Nanobody variants against the sulfur carrier protein ThiS

The target, ThiS from Eubacteriales: MNLRLNGKTVEIKEENMSLYDFLVSKQFELERLVVELNLEIAPKERWREIILKENDTIEVLRFVGGG

The starting nanobody, numbered sequentially rather than by an antibody scheme: QVQLQESGGGLVQAGGSLTLSCAVSGLTVSNYYMGWFRQAPGKEREFVAAILSVGGYTYYTDSVKGRFTISRDNAKNTVFLQMNSLKPEDTAVYYCAALKPGRYGTLDSADDYNYWGQGTQVTVSS

Here is the predicted structure of the unmutated complex.
Amino acid sequence: MNLRLNGKTVEIKEENMSLYDFLVSKQFELERLVVELNLEIAPKERWREIILKENDTIEVLRFVGGG
Amino acid sequence: QVQLQESGGGLVQAGGSLTLSCAVSGLTVSNYYMGWFRQAPGKEREFVAAILSVGGYTYYTDSVKGRFTISRDNAKNTVFLQMNSLKPEDTAVYYCAALKPGRYGTLDSADDYNYWGQGTQVTVSS
């Protein structure tokens, strides 16, 4: 299936990939990652239950936190 | 030409409130991650708050959580920082900044922000 990650098309062969598995496959540092899926925040506790679909749009950025 | 113009700074007593405004031209605020940073004398510019582009989700540094609120008015192309329960350690120059989405960046790193305002002074007396 084809997805958009930070404005670029990414092709994956899997039909049943969770958002969590996708982020791991791209080697993101998950602890500090902020993810918007289709223009809405995807909270970390939901990443394993969210199954990616054709043409999903994923925006990722970091928030280090702490001050 | 992109311009960010902060206003609303001033002198306020501890426990008081101020509202900062950032009037923006040359970009649409709802298409950017918008942030507030502050810099006290002799210190590095530090992250205060950010509002994400479309969903409008907000993020804060720990020391301002529950006291400060970032918001925006898309029709006026303006970003706000409501500052309540102000403390002397909030004294700083406050900067508005814009970060373009679609690049893997860090929301609370000043180095990743593309556009900056000139700053507005906030002074909190005890």

All structures and binding outcomes here were computational predictions, and none was measured experimentally.

1. The first substitution was Asp108→Ser, in the nanobody's CDR3. The aspartate lay against target Phe63 and Val64 and hydrogen-bonded to the backbone of Val64 and Gly65. The variant was inferior by the score, and the starting design remained the parent. Serine kept the Phe63 contact and the bond to Val64, but lost the Val64 packing and the bond to Gly65. A lone hydroxyl probably could not span two backbone groups as the carboxylate had.

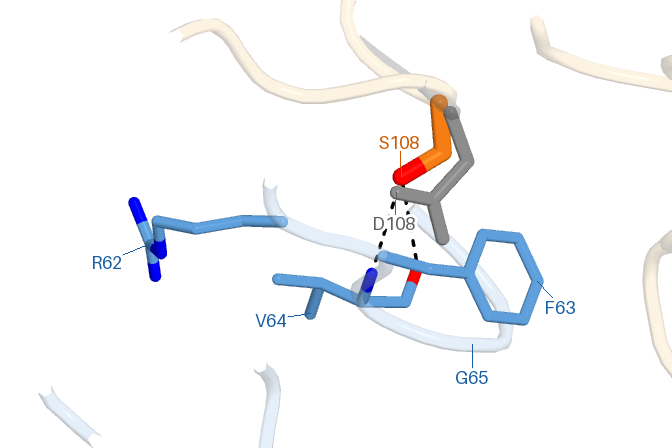
Asp108→Ser beside target Arg62, Phe63, Val64 and Gly65, with the old side chain in gray, the new one in orange and target residues in blue. Throughout, dashed lines are the polar contacts of just the one model drawn; only those that persist from model to model count as bonds in the text.

2. Asp108→Leu replaced the same carboxylate, with its bonds to target Val64 and Gly65, by a hydrocarbon of similar shape. By the score this was far inferior to the parent. The complex could not be modelled with confidence, so no new contacts could be assigned. Leucine's side chain cannot form hydrogen bonds, which suggested that polarity mattered more here than packing.

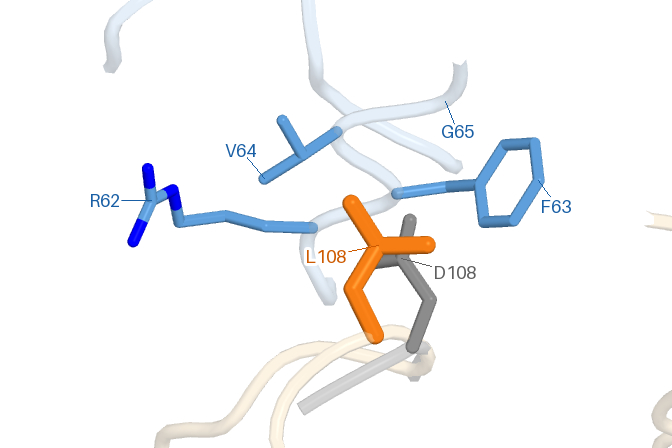
Asp108→Leu, laid onto the parent's pose, with target Arg62, Phe63, Val64 and Gly65.

3. Tyr104→Gly removed a CDR3 ring that touched target Phe28, Leu33, Val60, Leu61 and Arg62. The variant proved superior by the score and became the parent. The Gly104 backbone hydrogen-bonded to target Glu59. Binder Tyr33 also gained a bond and packing with Glu59, and binder Val54 reached target Glu36, while binder Leu107 came off target Phe63. Despite its many contacts, the ring may have kept the loop from settling against Glu59.

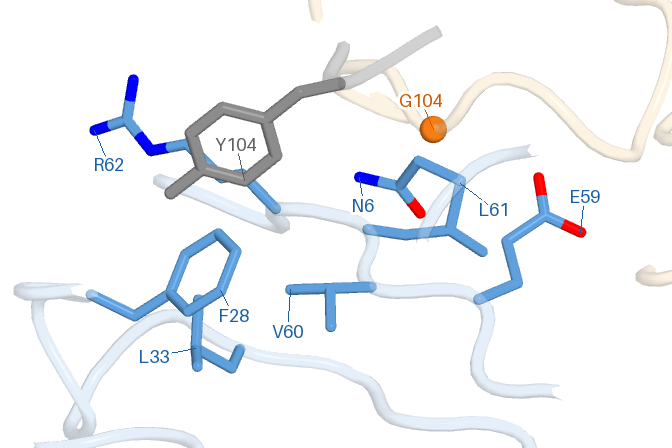
Tyr104→Gly with target Asn6, Phe28, Leu33, Glu59, Val60, Leu61 and Arg62.

4. Tyr33→Trp enlarged a CDR1 residue that hydrogen-bonded to target Glu36 and Glu59 and packed against both, as well as Leu61. The score placed the variant far below the parent. Tryptophan touched the same three residues but made neither bond, and binder Val54 lost target Glu36. The likely problem was a bulky, largely nonpolar ring crowded against two carboxylates.

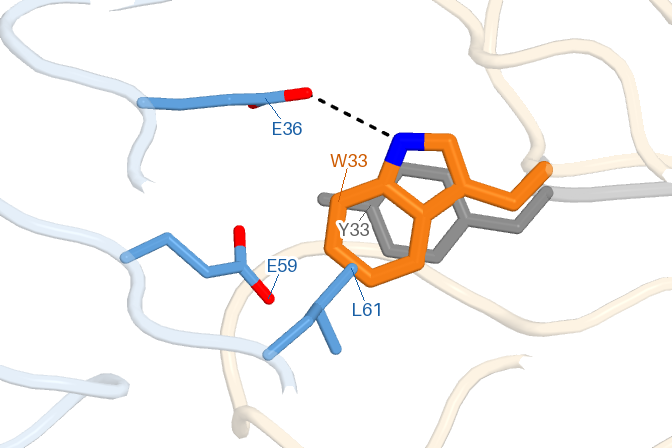
Tyr33→Trp with target Glu36, Glu59 and Leu61.

5. Gly105→Ile added a branched side chain in CDR3, where the glycine made a backbone-to-backbone hydrogen bond with target Arg62. The result was greatly inferior by the score. That bond survived, isoleucine packed against target Leu61, and binder Leu107 regained target Phe63. However, binder Tyr33 lost its bond to Glu36 and its packing on Glu59, and binder Val54 lost Glu36. Making room for the side chain seemed to have shifted the nanobody on the target.

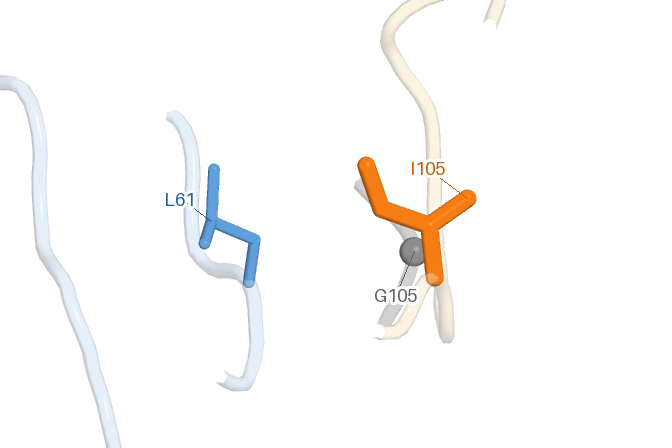
Gly105→Ile with target Leu61.

6. Gly104→Asn put a small polar side chain on the residue whose backbone bonded to target Glu59. This variant was much inferior to the parent by the score. Asparagine only grazed target Asn6, Phe28 and Val60, and the backbone bond disappeared. Binder Tyr33 lost Glu59 and binder Val54 lost Glu36, although binder Leu52 and Leu107 picked up Glu36 and Phe63, respectively. The interface had largely reverted to its Tyr104 arrangement, suggesting that even a modest side chain obstructed the closer fit.

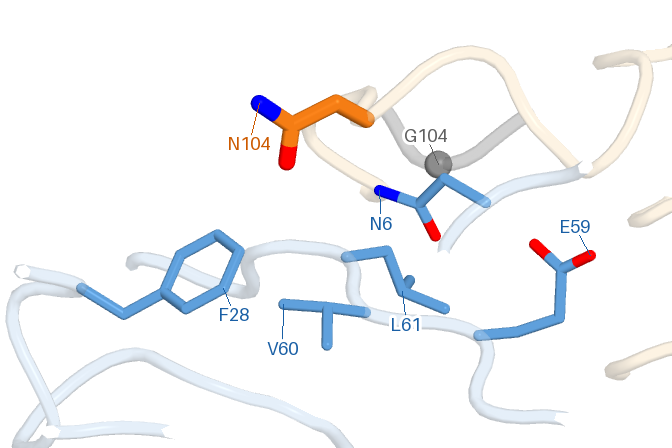
Gly104→Asn with target Asn6, Phe28, Glu59, Val60 and Leu61.

7. Leu107→Arg changed a CDR3 residue whose main chain hydrogen-bonded to that of target Arg62. By the score the variant fell far short of the parent, and it gave no reliable model of the complex. Leucine had rested on target Leu61 and Phe63 in the starting design, so a charged group was probably ill suited to these hydrophobic surroundings.

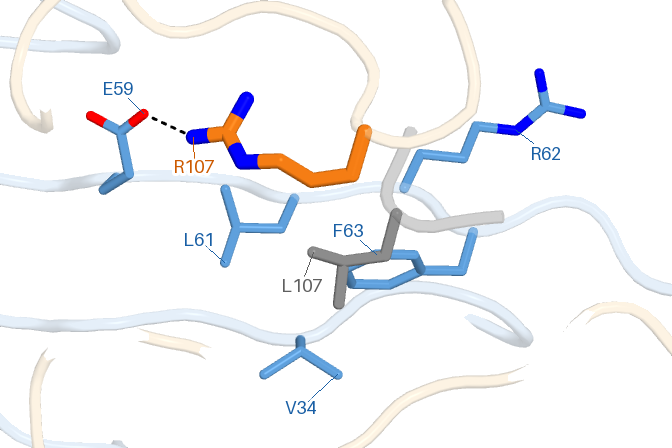
Leu107→Arg with target Val34, Glu59, Leu61, Arg62 and Phe63.

8. In CDR2, Tyr57→Met exchanged a ring lying against target Ile41 for a flexible nonpolar chain. The score put variant and parent about level, and tyrosine was retained. Methionine made the same contact with Ile41, so a nonpolar surface appeared to be enough, with no evident need for the ring or its hydroxyl.

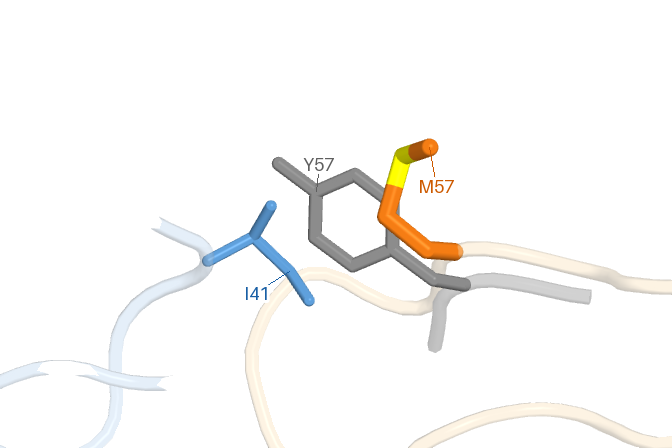
Tyr57→Met with target Ile41.

9. Tyr33→His placed a smaller polar ring where tyrosine bonded to target Glu36 and Glu59 and touched Leu61. The variant was neither superior nor inferior by the score, so the parent stood. Histidine kept the Glu59 bond and the Leu61 contact, but gave up Glu36 and the packing on Glu59. Either those contacts contributed little, or the reduced bulk made up for them.

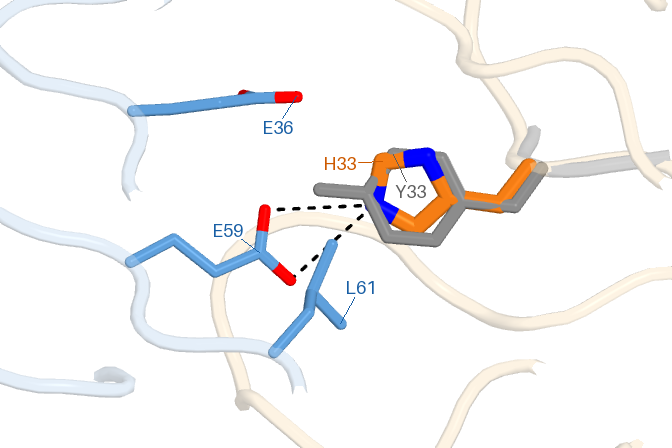
Tyr33→His with target Glu36, Glu59 and Leu61.

10. Gly102→Pro altered a CDR3 residue whose backbone hydrogen-bonded to target Glu59 and to the backbone of target Gly7. The variant came out far inferior by the score. Proline rested against target Asn6 and Gly7 but made neither bond. Binder Tyr33 lost Glu59 and binder Val54 lost Glu36, while binder Leu107 regained Phe63. Proline has no amide hydrogen and restricts the backbone, and either property could have spoiled the loop's fit.

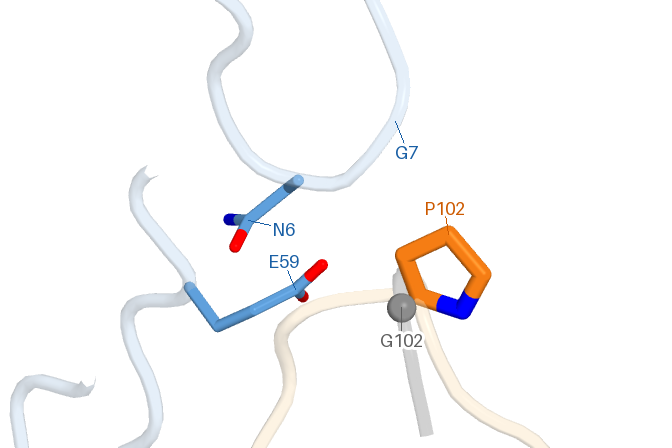
Gly102→Pro with target Asn6, Gly7 and Glu59.

11. Gly104→Lys introduced a long, positive side chain at the glycine that bonded through its backbone to target Glu59. Against the parent, it was inferior by a wide margin in the score. Lysine formed no salt bridge with Glu59 and merely brushed target Asn6, Phe28 and Val60. The backbone bond vanished, and the other contacts shifted just as with asparagine. With aromatic, neutral polar and charged residues all trailing glycine, having any side chain here looked like the obstacle.

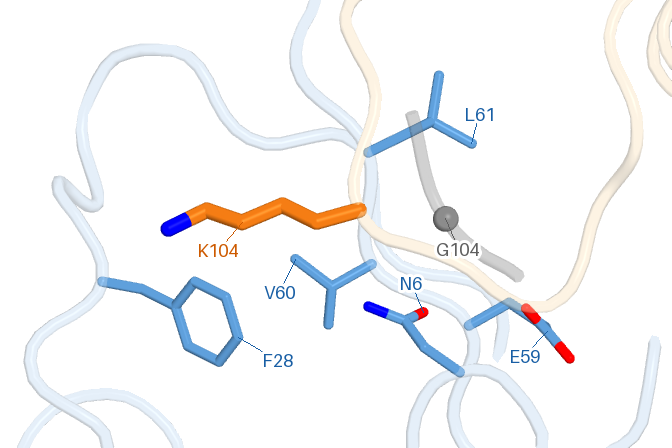
Gly104→Lys with target Asn6, Phe28, Glu59, Val60 and Leu61.

12. Gly105→Leu gave the glycine paired with the backbone of target Arg62 a side chain that branches further out than isoleucine's. The score ranked it far inferior to the parent. The Arg62 bond persisted, but leucine added no packing, binder Tyr33 lost Glu59, and binder Val54 lost Glu36. Since both isomers disturbed neighboring contacts, the position probably lacked room for a large side chain or needed glycine's backbone freedom.

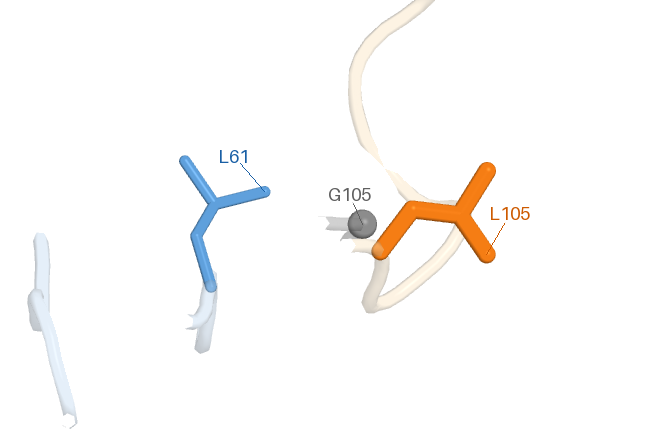
Gly105→Leu with target Leu61.

13. Pro101→Lys replaced a CDR3 residue that made only glancing contact with target Glu59. The variant was essentially equivalent by the score and was not carried forward. Lysine skimmed target Glu36, Leu39 and Glu59 without forming a salt bridge. Binder Leu52 gained target Ile41, while binder Val54 lost Glu36. The position seemed peripheral enough to tolerate the change.

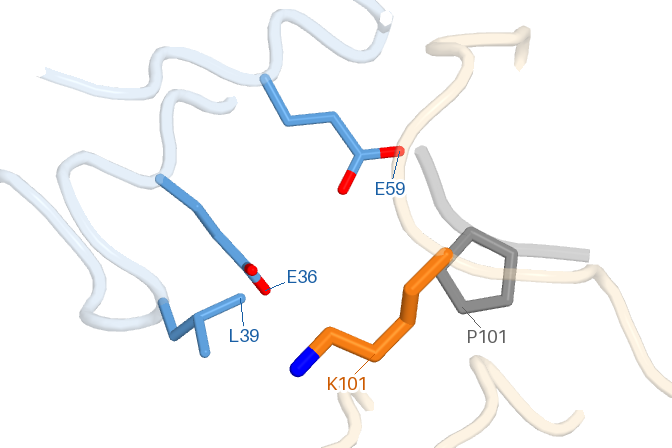
Pro101→Lys with target Glu36, Leu39 and Glu59.

14. Leu107→Asn put a polar residue of about leucine's size at the position whose backbone bonded to target Arg62. By the score it was much inferior to the parent, and its placement on the target was too uncertain to interpret. Together with the arginine variant, this suggested that the site needed hydrophobic character, although the parent's contacts, limited here to a backbone bond, did not explain so large an effect.

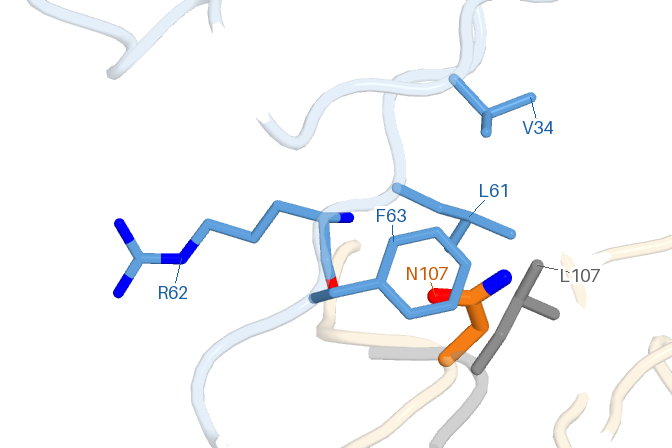
Leu107→Asn with target Val34, Leu61, Arg62 and Phe63.

15. Asp108→Leu was tried again, now in the Gly104 parent, where aspartate still packed against target Phe63 and Val64 and bonded to the Val64 and Gly65 backbone. The variant was once more far inferior by the score, and no dependable complex emerged. The remodelled loop apparently relied on this polar anchor as the starting one had.

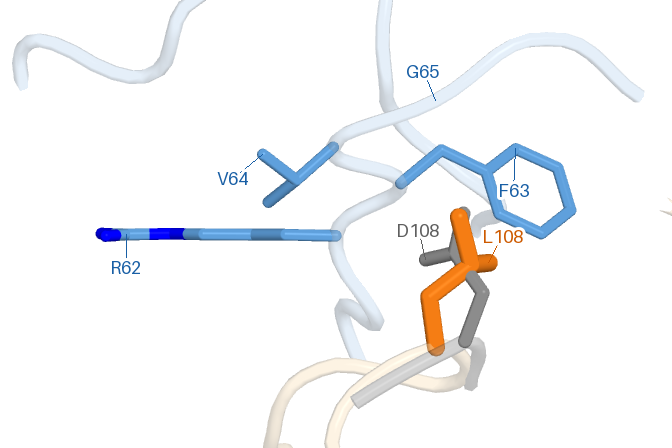
Asp108→Leu with target Arg62, Phe63, Val64 and Gly65.

16. Tyr33→Asn shortened the CDR1 side chain that bonded to target Glu36 and Glu59 and packed against them and Leu61. This variant was superior by the score and replaced the parent. Asparagine lost both bonds and made only faint contact with Leu61, while binder Val54 gained target Ile41. These contacts did not readily explain the improvement. The series from tryptophan through tyrosine and histidine to asparagine hinted that less bulk here let CDR2 sit more comfortably.

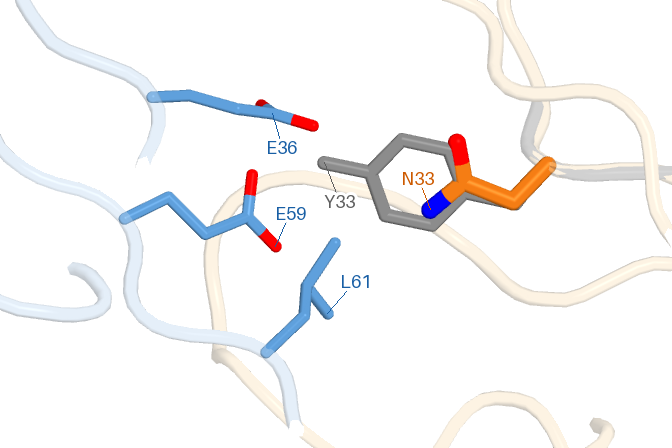
Tyr33→Asn with target Glu36, Glu59 and Leu61.

The best design overall carried Tyr104→Gly and Tyr33→Asn. It was superior to the start by the score, and its interface was predicted with confidence.

Its sequence: QVQLQESGGGLVQAGGSLTLSCAVSGLTVSNYNMGWFRQAPGKEREFVAAILSVGGYTYYTDSVKGRFTISRDNAKNTVFLQMNSLKPEDTAVYYCAALKPGRGGTLDSADDYNYWGQGTQVTVSS

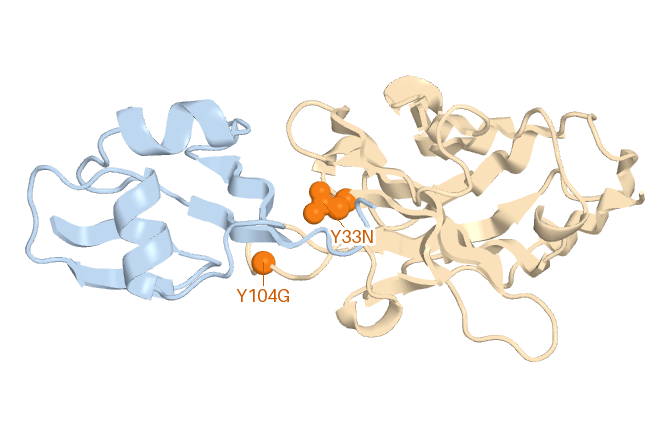
The whole final complex, with the target in pale blue, the nanobody in pale orange and the side chains that differ from the start as orange spheres.

The predictions favored a CDR3 that lay close along target Glu59 to Gly65 and bonded largely through its backbone. Binder Gly102 bonded to target Gly7 and Glu59, Gly104 to Glu59, and Gly105 and Leu107 to Arg62, against which binder Thr106 also packed. Glycine was preferred to every alternative tried at 102, 104 and 105. Position 107 favored hydrophobic leucine, which lay against target Phe63 in the final model, and position 108 favored aspartate, bridging the backbone of target Val64 and Gly65.

Around this loop, binder Phe47 and Tyr59 covered target Phe63, Tyr59 also met target Val34, and binder Val54 touched target Glu36 and Leu39 to Ile41, though none of these three binder positions was varied. Position 57 accepted tyrosine or methionine against target Ile41, position 101 tolerated lysine, and position 33 did best with a small polar residue. The changes to avoid, for predicted binding, were added bulk at 33, side chains at the three CDR3 glycines, polar or charged residues at 107, and loss of the carboxylate at 108.